An arginine projects from a helix of the Rap1a immunity protein domain-containing protein from Pseudomonas, the target considered here, within a site formed by helices and adjoining loops.

Target sequence: MIKRIGLIALVSLLSCGQALADGHNLLMACKMIGQKIPTDDYSAFESGLCIGLVQGVRQTLVAYADLLPKEQRICVSPAVNNKDSVRIVVNYLEAHPNQLYLPETTLAIQAHREAFFCK

The binder is a 125-residue nanobody, initially: QVQLVETGGGLVQAGGSLRLSCAASGRTYAINSMAWFRQAPGTEREFVALINFDGDTKYADSVKGRFVISRDNDKNMAYLQMNSLKSEDTAIYYCGAANFDASSRPSDPDLYQYWGQGTQVTVSS

The two are predicted to dock like this:
């Protein structure tokens, strides 16, 4: 009985894990911003998803820096904006095609840590 | 993570020309702004020119019309073409880079995350 319940629960957990947005989704969304004004609602929506994610990641890392080990912090000049964040994320994703299966937030964090490292 | 190496310095007569090169190596894919600064003995490091990855440029007033900054993104190179050289252009020239667009404050050296070791330019009269 316990093994059968454990197996069913394990299978159910594996099935529930498939909904996470990953690096392929992030790359697609962020490349829309490099284009001219969006020509349809889908392009505008995808651009908004990208901007929201990179802004949220950058600002969260800054806001909670005191709770992070030094090597996990970012150091962001006041000159840095969302265009910079989008660019470093896209370039990071294109440089690491074998990691695109990772969650989009994980990859955005890694991109920001690499690009805006603290001295 | 990123190393910058300047080449092309040397001795040149006033009125002459010289071309500096800055080669970036390492994890260069995030570099946005590349810039040239210079420092003469007894002075602070001074902004010369900036180019971002889009090709937009900024120049110090003292070099406008004489110097041209350019870059080759495929080779991770930035260049400074220096024409109509004057004795006051004599300095060590440094290449700097940032992983963001530094063009709003191009003369602030604290914005640049990477620096080269410099190359000497000497303009003789």
């Amino acid at each position: 009985m316990i093994k059968r319940i454990g197996l069913i629960a394990l299978v159910s957990l594996l099935s529930c894990g498939q909904a996470l947005a990953d690096g392929h989704n992030l790359l697609m969304a962020c490349k829309m911003i490099g284009q001219k004004i969006p020509t349809d609602d889908y392009s505008a929506f995808e651009s908004g998803l990208c901007i929201g994610l990179v802004q949220g990641v950058r600002q969260t890392l800054v806001a909670y820096a005191d709770l992070l080990p030094k090597e996990q912090r970012i150091c962001v000049s006041p000159a840095v904006n969302n265009k910079d964040s989008v660019r470093i994320v896209v370039n990071y994703l294109e440089a690491h095609p074998n990691q695109l299966y990772l969650p989009e937030t994980t990859l955005a964090i890694q991109a920001h840590r690499e690009a805006f490292f603290c001295k | 993570q990123v190393q910058l190496v300047e080449t092309g310095g040397g001795l040149v007569q006033a009125g002459g020309s010289l071309r500096l090169s800055c080669a970036a190596s390492g994890r260069t894919y995030a570099i946005n702004s590349m810039a040239w600064f210079r420092q003469a003995p007894g002075t602070e490091r001074e902004f010369v020119a900036l180019i971002n990855f889009d090709g937009d440029t900024k120049y110090a007033d003292s070099v406008k019309g004489r110097f041209v900054i350019s870059r080759d993104n495929d080779k991770n190179m930035a260049y400074l073409q220096m024409n109509s050289l004057k004795s006051e252009d004599t300095a060590i020239y440094y290449c700097g880079a940032a992983n963001f667009d530094a063009s709003s404050r191009p003369s602030d050296p604290d914005l640049y995350q990477y620096w080269g070791q410099g190359t000497q330019v000497t303009v003789s009269s």

All structures and binding outcomes are computed from models of the complex, and none is measured. Numbering runs sequentially along each chain and follows no antibody scheme. Each candidate derives from, and is compared with, the best design so far, called the reference.

In the starting model, the arginine, target R87, meets binder residues 30 to 32 of CDR1 and F53 of CDR2. CDR1 also reaches target N91 and E114, while F100 of CDR3 rests among target S77, A79, V80, D84 and F116.

Predicted affinity following F53->L in CDR2 and N99->S in CDR3 turns out much lower. In the reference, F53 lies against target R87, and N99 touches target A115 and hydrogen-bonds to its backbone. The candidate cannot be placed reliably, so its contacts are unknown, and neither substitution can be blamed alone.

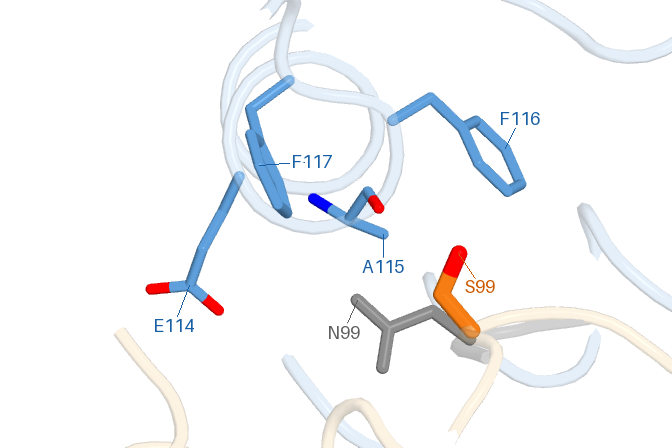
N99->S is overlaid on the reference pose near target E114 to F117, with the old side chain gray, the new one orange and target residues blue. Each close-up shows one of several predicted models, with close polar atoms joined by dashes; the discussion ignores those that don't recur across predictions.

What F53->N produces in the model is far weaker binding. The ring that covers target R87 is gone, and no dependable binding arrangement emerges. A small neutral amide is presumably a poor replacement for an aromatic face beside arginine.

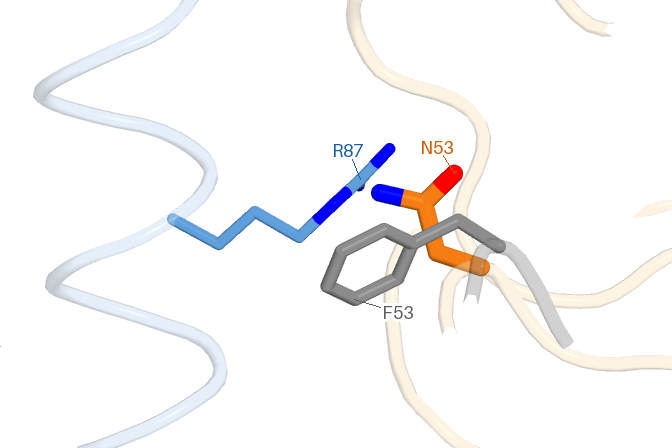
F53->N is overlaid on the reference pose beside target R87.

The pair Y29->F in CDR1 and D101->L in CDR3 seems to hurt predicted binding severely. In the reference, the Y29 side chain hydrogen-bonds to target E114, and the D101 backbone to target D84. Phenylalanine lacks the hydroxyl for the first bond, which may contribute, but the candidate's placement is too uncertain to tell.

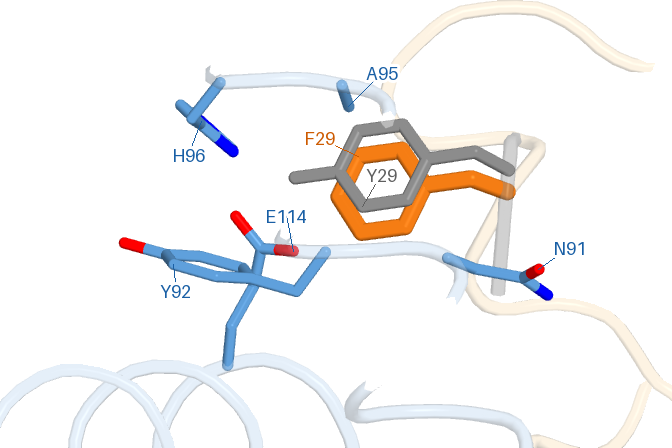
Y29->F is overlaid on the reference pose among target N91, Y92 and E114.

Under F53->D, the interface is expected to become stronger. Aspartate replaces the packing against target R87 with a salt bridge. Because the similarly sized asparagine fares so poorly, the negative charge is the likely source of the gain. This candidate becomes the reference.

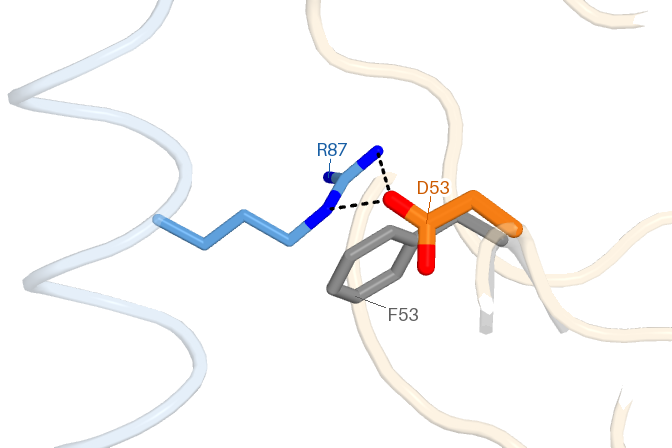
F53->D is shown beside target R87.

All told, the candidate with A30->Y in CDR1 and D110->E in CDR3 is predicted to bind more strongly. Y30 keeps alanine's backbone hydrogen bond to target R87, spreads its ring over target I88, Y92, E114 and A115, and hydrogen-bonds to target E114. Meanwhile, binder Y29 stops packing against target Y92 and E114, and binder N99 against target A115. Position 110 has no persistent contact before or after, so the tyrosine is the more plausible contributor, although it is not tested alone. Both substitutions are carried forward.

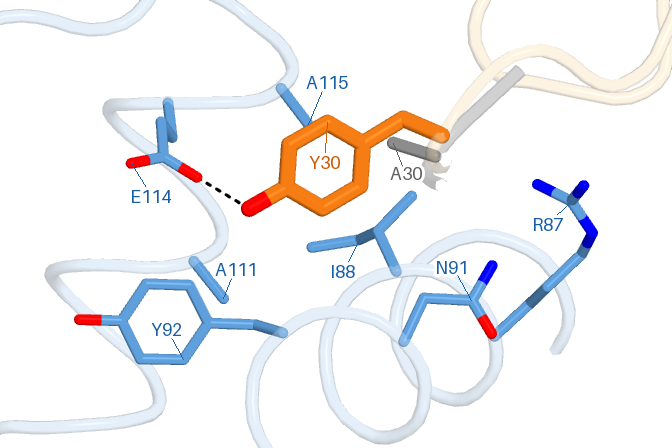
A30->Y is shown among target R87, I88, Y92, E114 and A115.

Computed affinity following N32->S in CDR1 turns out much lower. Asparagine rests against target R87, whereas the shorter serine only grazes it, and neighbouring binder I31 loses its backbone hydrogen bond to that arginine. Binder F100 regains a contact with target A79, evidently too little to compensate. N32 may help hold the arginine where the CDR1 backbone can reach it.

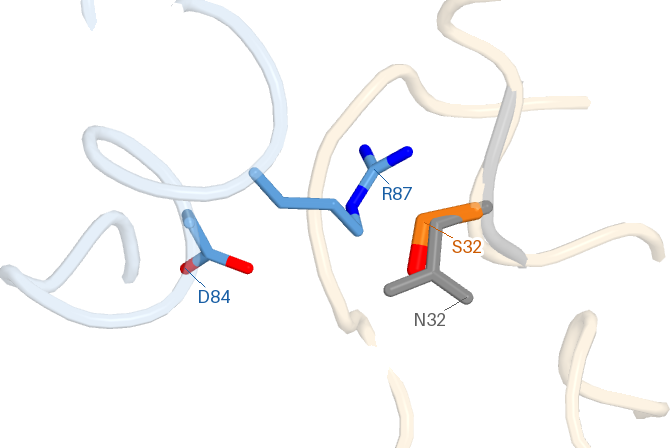
N32->S is shown with target D84 and R87.

What D53->Y in CDR2 produces is weaker predicted binding. Tyrosine lies against target R87 but gives up the salt bridge. Together with the earlier substitutions here, this suggests that the arginine is served best by an opposite charge, less well by an aromatic ring and poorly by a neutral amide.

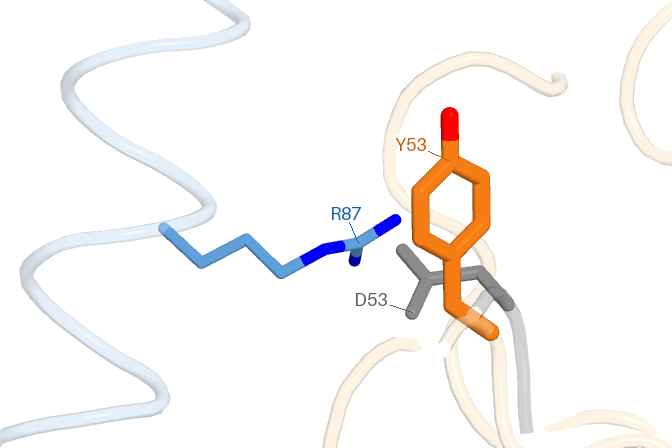
D53->Y is shown beside target R87.

Combining Y30->R in CDR1 with F100->S in CDR3 seems to hurt modelled binding greatly. In the reference, Y30 covers a patch around target I88 and Y92, and F100 another around target V80 and F116. Charged or small polar side chains probably suit these largely nonpolar surfaces badly, though no trustworthy complex is available to show it.

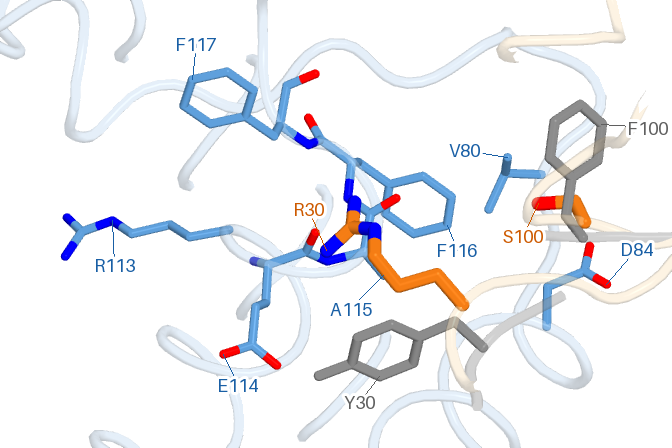
Y30->R and F100->S are overlaid on the reference pose near target V80, D84, E114 and F116.

Under P109->L and L111->D, both in CDR3, the interface is predicted to become stronger. L111 only brushes target S77 and A79, whereas D111 hydrogen-bonds to target S77, a natural partner for a carboxylate. Position 109 has no lasting contact in either form. Elsewhere, binder N99, F100 and R105 gain packing against target A115, A79 and P78 respectively, while the backbone of binder Q113 loses a hydrogen bond to target K119. The loop may settle differently through the new bond, the removal of proline or both. Both substitutions enter the reference.

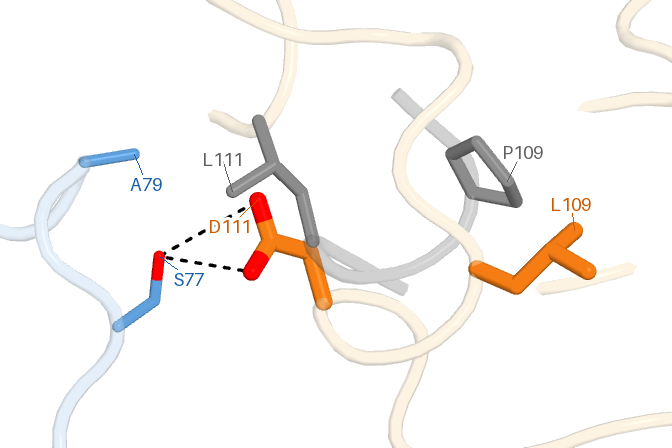
L111->D and P109->L are shown with target S77 and A79.

On balance, the candidate with N32->Y in CDR1 and D101->V in CDR3 is expected to bind far more weakly. The original residues supply packing against target R87 and a backbone hydrogen bond to target D84, respectively. Tyrosine might crowd the arginine, or branched valine might strain the loop, but the model finds no convincing placement that would distinguish these possibilities.

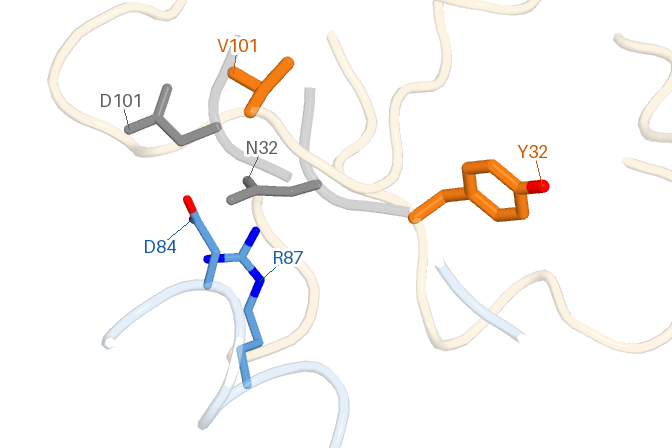
D101->V and N32->Y are shown with target D84 and R87.

Modelled affinity following Y30->I in CDR1 and F100->R in CDR3 turns out much lower. I30 retains the backbone bond to target R87 but loses contact with target I88 and Y92 and the hydrogen bond to target E114. R100 forms a salt bridge with target D84 while abandoning target S77, V80 and F116, and binder R105, D111 and Q113 also lose contacts. The new charge pair apparently cannot repay what is lost with the two rings.

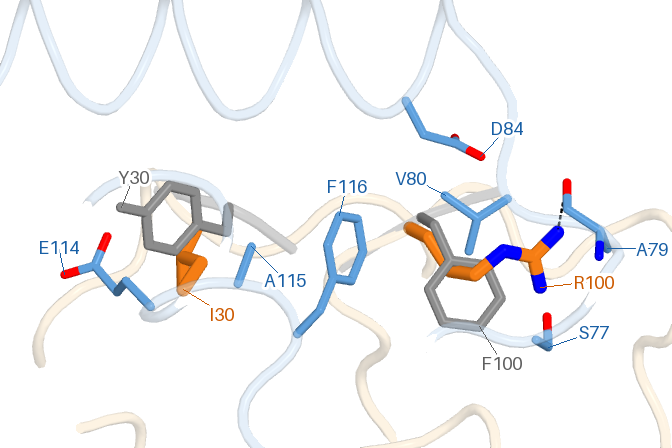
Y30->I and F100->R are shown among target V80, D84, E114, A115 and F116.

What F100->L and Q113->R in CDR3 produce is weaker computed binding. Leucine still touches target A79 and V80 but no longer target S77, D84 or F116. R113 trades a hydrogen bond to the backbone of target A115 for contacts with target F116, F117 and K119, while binder N99, R105 and Y112 lose contacts. The decline is milder than in the candidates bearing serine or arginine at 100, perhaps because leucine preserves some hydrophobic fit.

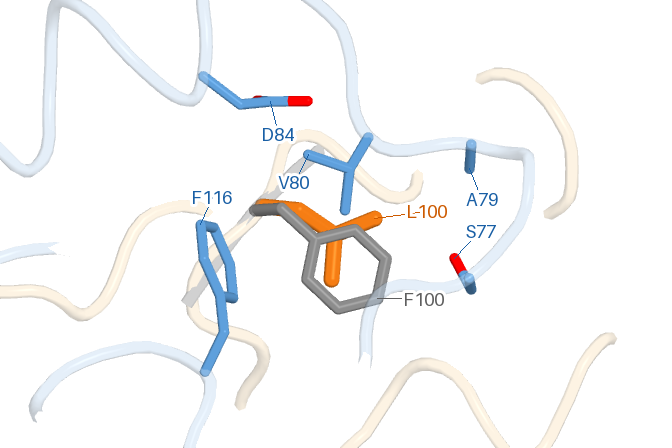
F100->L is shown among target S77, A79, V80, D84 and F116.

Together, Y29->F in CDR1 and Q113->F in CDR3 seem to hurt predicted binding badly. F29 keeps its contacts with target N91 and A95 but cannot hydrogen-bond to target E114. F113 stays against target F117 but loses the bond to the backbone of target A115. Among other shifts, binder D54 gains a salt bridge with target K83. Since packing at both substituted positions survives, the lost side-chain hydrogen bonds are a plausible cause, with their shares unresolved.

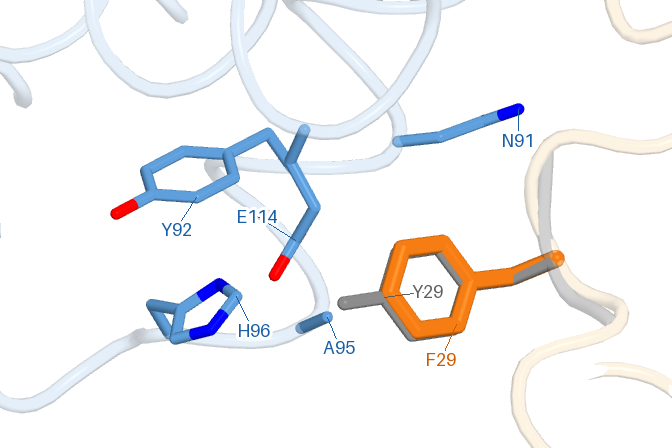
Y29->F is shown among target N91, Y92, A95, H96 and E114.

Under F100->P in CDR3, the interface is expected to become far weaker. The phenyl ring spanning target S77, A79, V80, D84 and F116 is removed, and the nanobody no longer docks with any certainty. Proline probably both underfills this space and constrains the backbone beside binder D101.

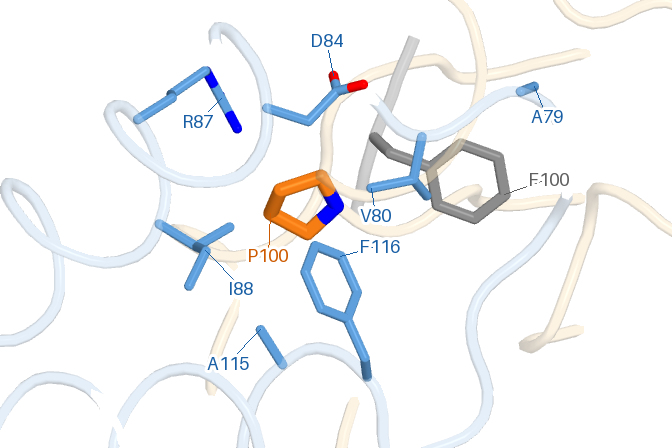
F100->P is overlaid on the reference pose near target A79, V80, D84 and F116.

Overall, the candidate with D101->G and R105->K in CDR3 is predicted to bind more weakly. Glycine preserves the backbone hydrogen bond to target D84, but lysine does not maintain arginine's packing against target P78 and A79, and binder N99 stops packing against target A115. Either a more flexible loop or the loss of the flat guanidinium group could be responsible.

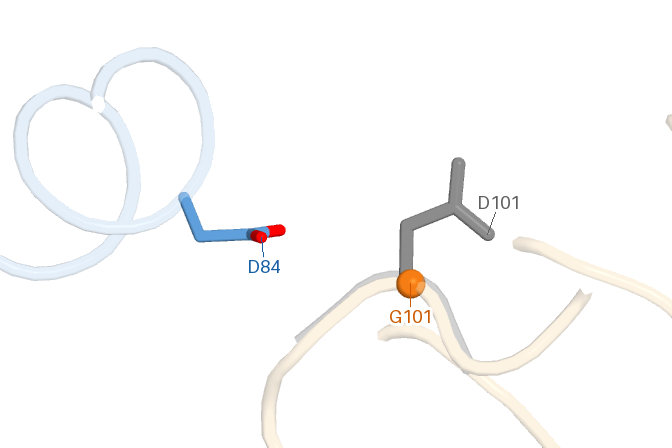
D101->G is shown beside target D84.

Predicted affinity following R105->P in CDR3 turns out lower. The contacts with target P78 and A79 disappear, and a new salt bridge between binder D54 and target K83 does not offset the change. As with lysine, this suggests that arginine's packing is useful, although proline may also reshape the loop.

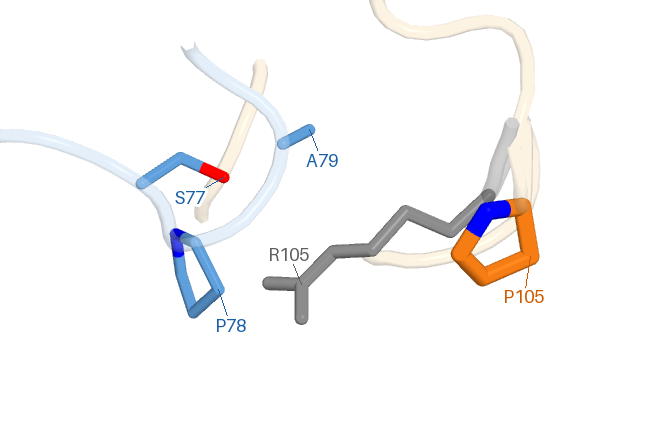
R105->P is shown with target S77, P78 and A79.

What R27->Y in CDR1 and Y112->E in CDR3 produce is much weaker modelled binding. In the reference, R27 forms a salt bridge with target E114, and the Y112 backbone hydrogen-bonds to target K119. Tyrosine cannot supply that charge pair, but with two substitutions and no credible bound structure, the cause remains open.

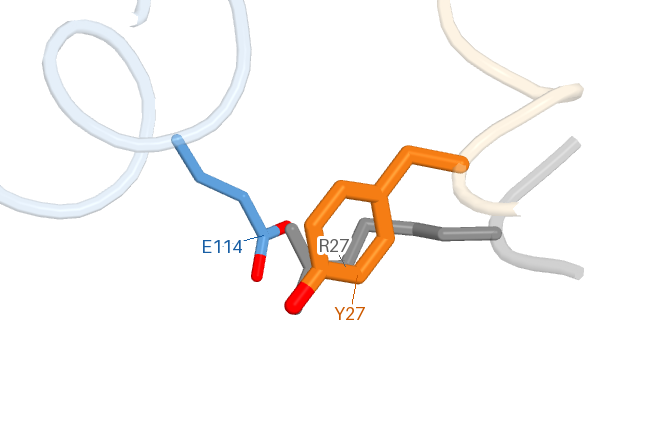
R27->Y is overlaid on the reference pose beside target E114.

The best design overall carries A30->Y, F53->D, P109->L, D110->E and L111->D. Its interface is modelled with confidence, and its predicted binding is far better than that of the starting nanobody.

Final sequence: QVQLVETGGGLVQAGGSLRLSCAASGRTYYINSMAWFRQAPGTEREFVALINDDGDTKYADSVKGRFVISRDNDKNMAYLQMNSLKSEDTAIYYCGAANFDASSRPSDLEDYQYWGQGTQVTVSS

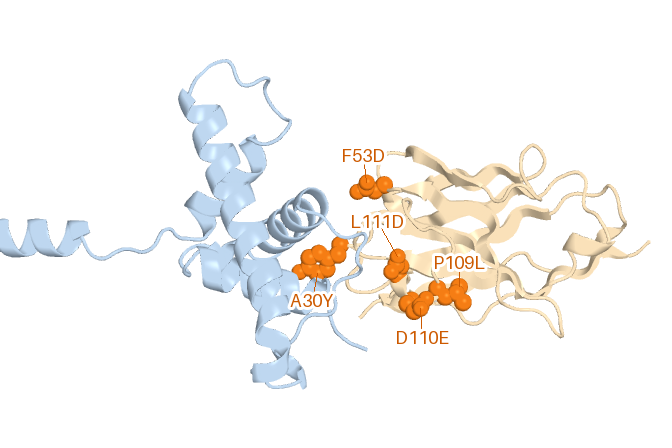
The final complex is shown with the target pale blue, the binder pale orange and the side chains that differ from the start as orange spheres.

The predictions favor a binder that surrounds target R87 with an aspartate at 53, an asparagine at 32 and backbone hydrogen bonds from 30 and 31. They also favor two aromatic anchors: tyrosine at 30, over target I88 and Y92, and phenylalanine at 100, against target V80 and F116. Target E114 appears best met by the positive charge of binder R27 and the hydroxyls of binder Y29 and Y30. In CDR3, the preferred design has N99 and Q113 bonding to the backbone of target A115, the D101 backbone to target D84 and D111 to target S77, with R105 lying over target P78 and A79. Single substitutions support the preferences at 32, 53, 100 and 105, while the rest are inferred from paired changes and contacts.

The predictions disfavor replacing either anchor with a nonaromatic residue, shortening N32, removing the charge at 53, placing proline at 100 or 105, and exchanging hydrogen-bonding side chains for purely hydrophobic ones. A new salt bridge appears to help at target R87, but it does not rescue candidates that give up established packing or hydrogen bonds elsewhere.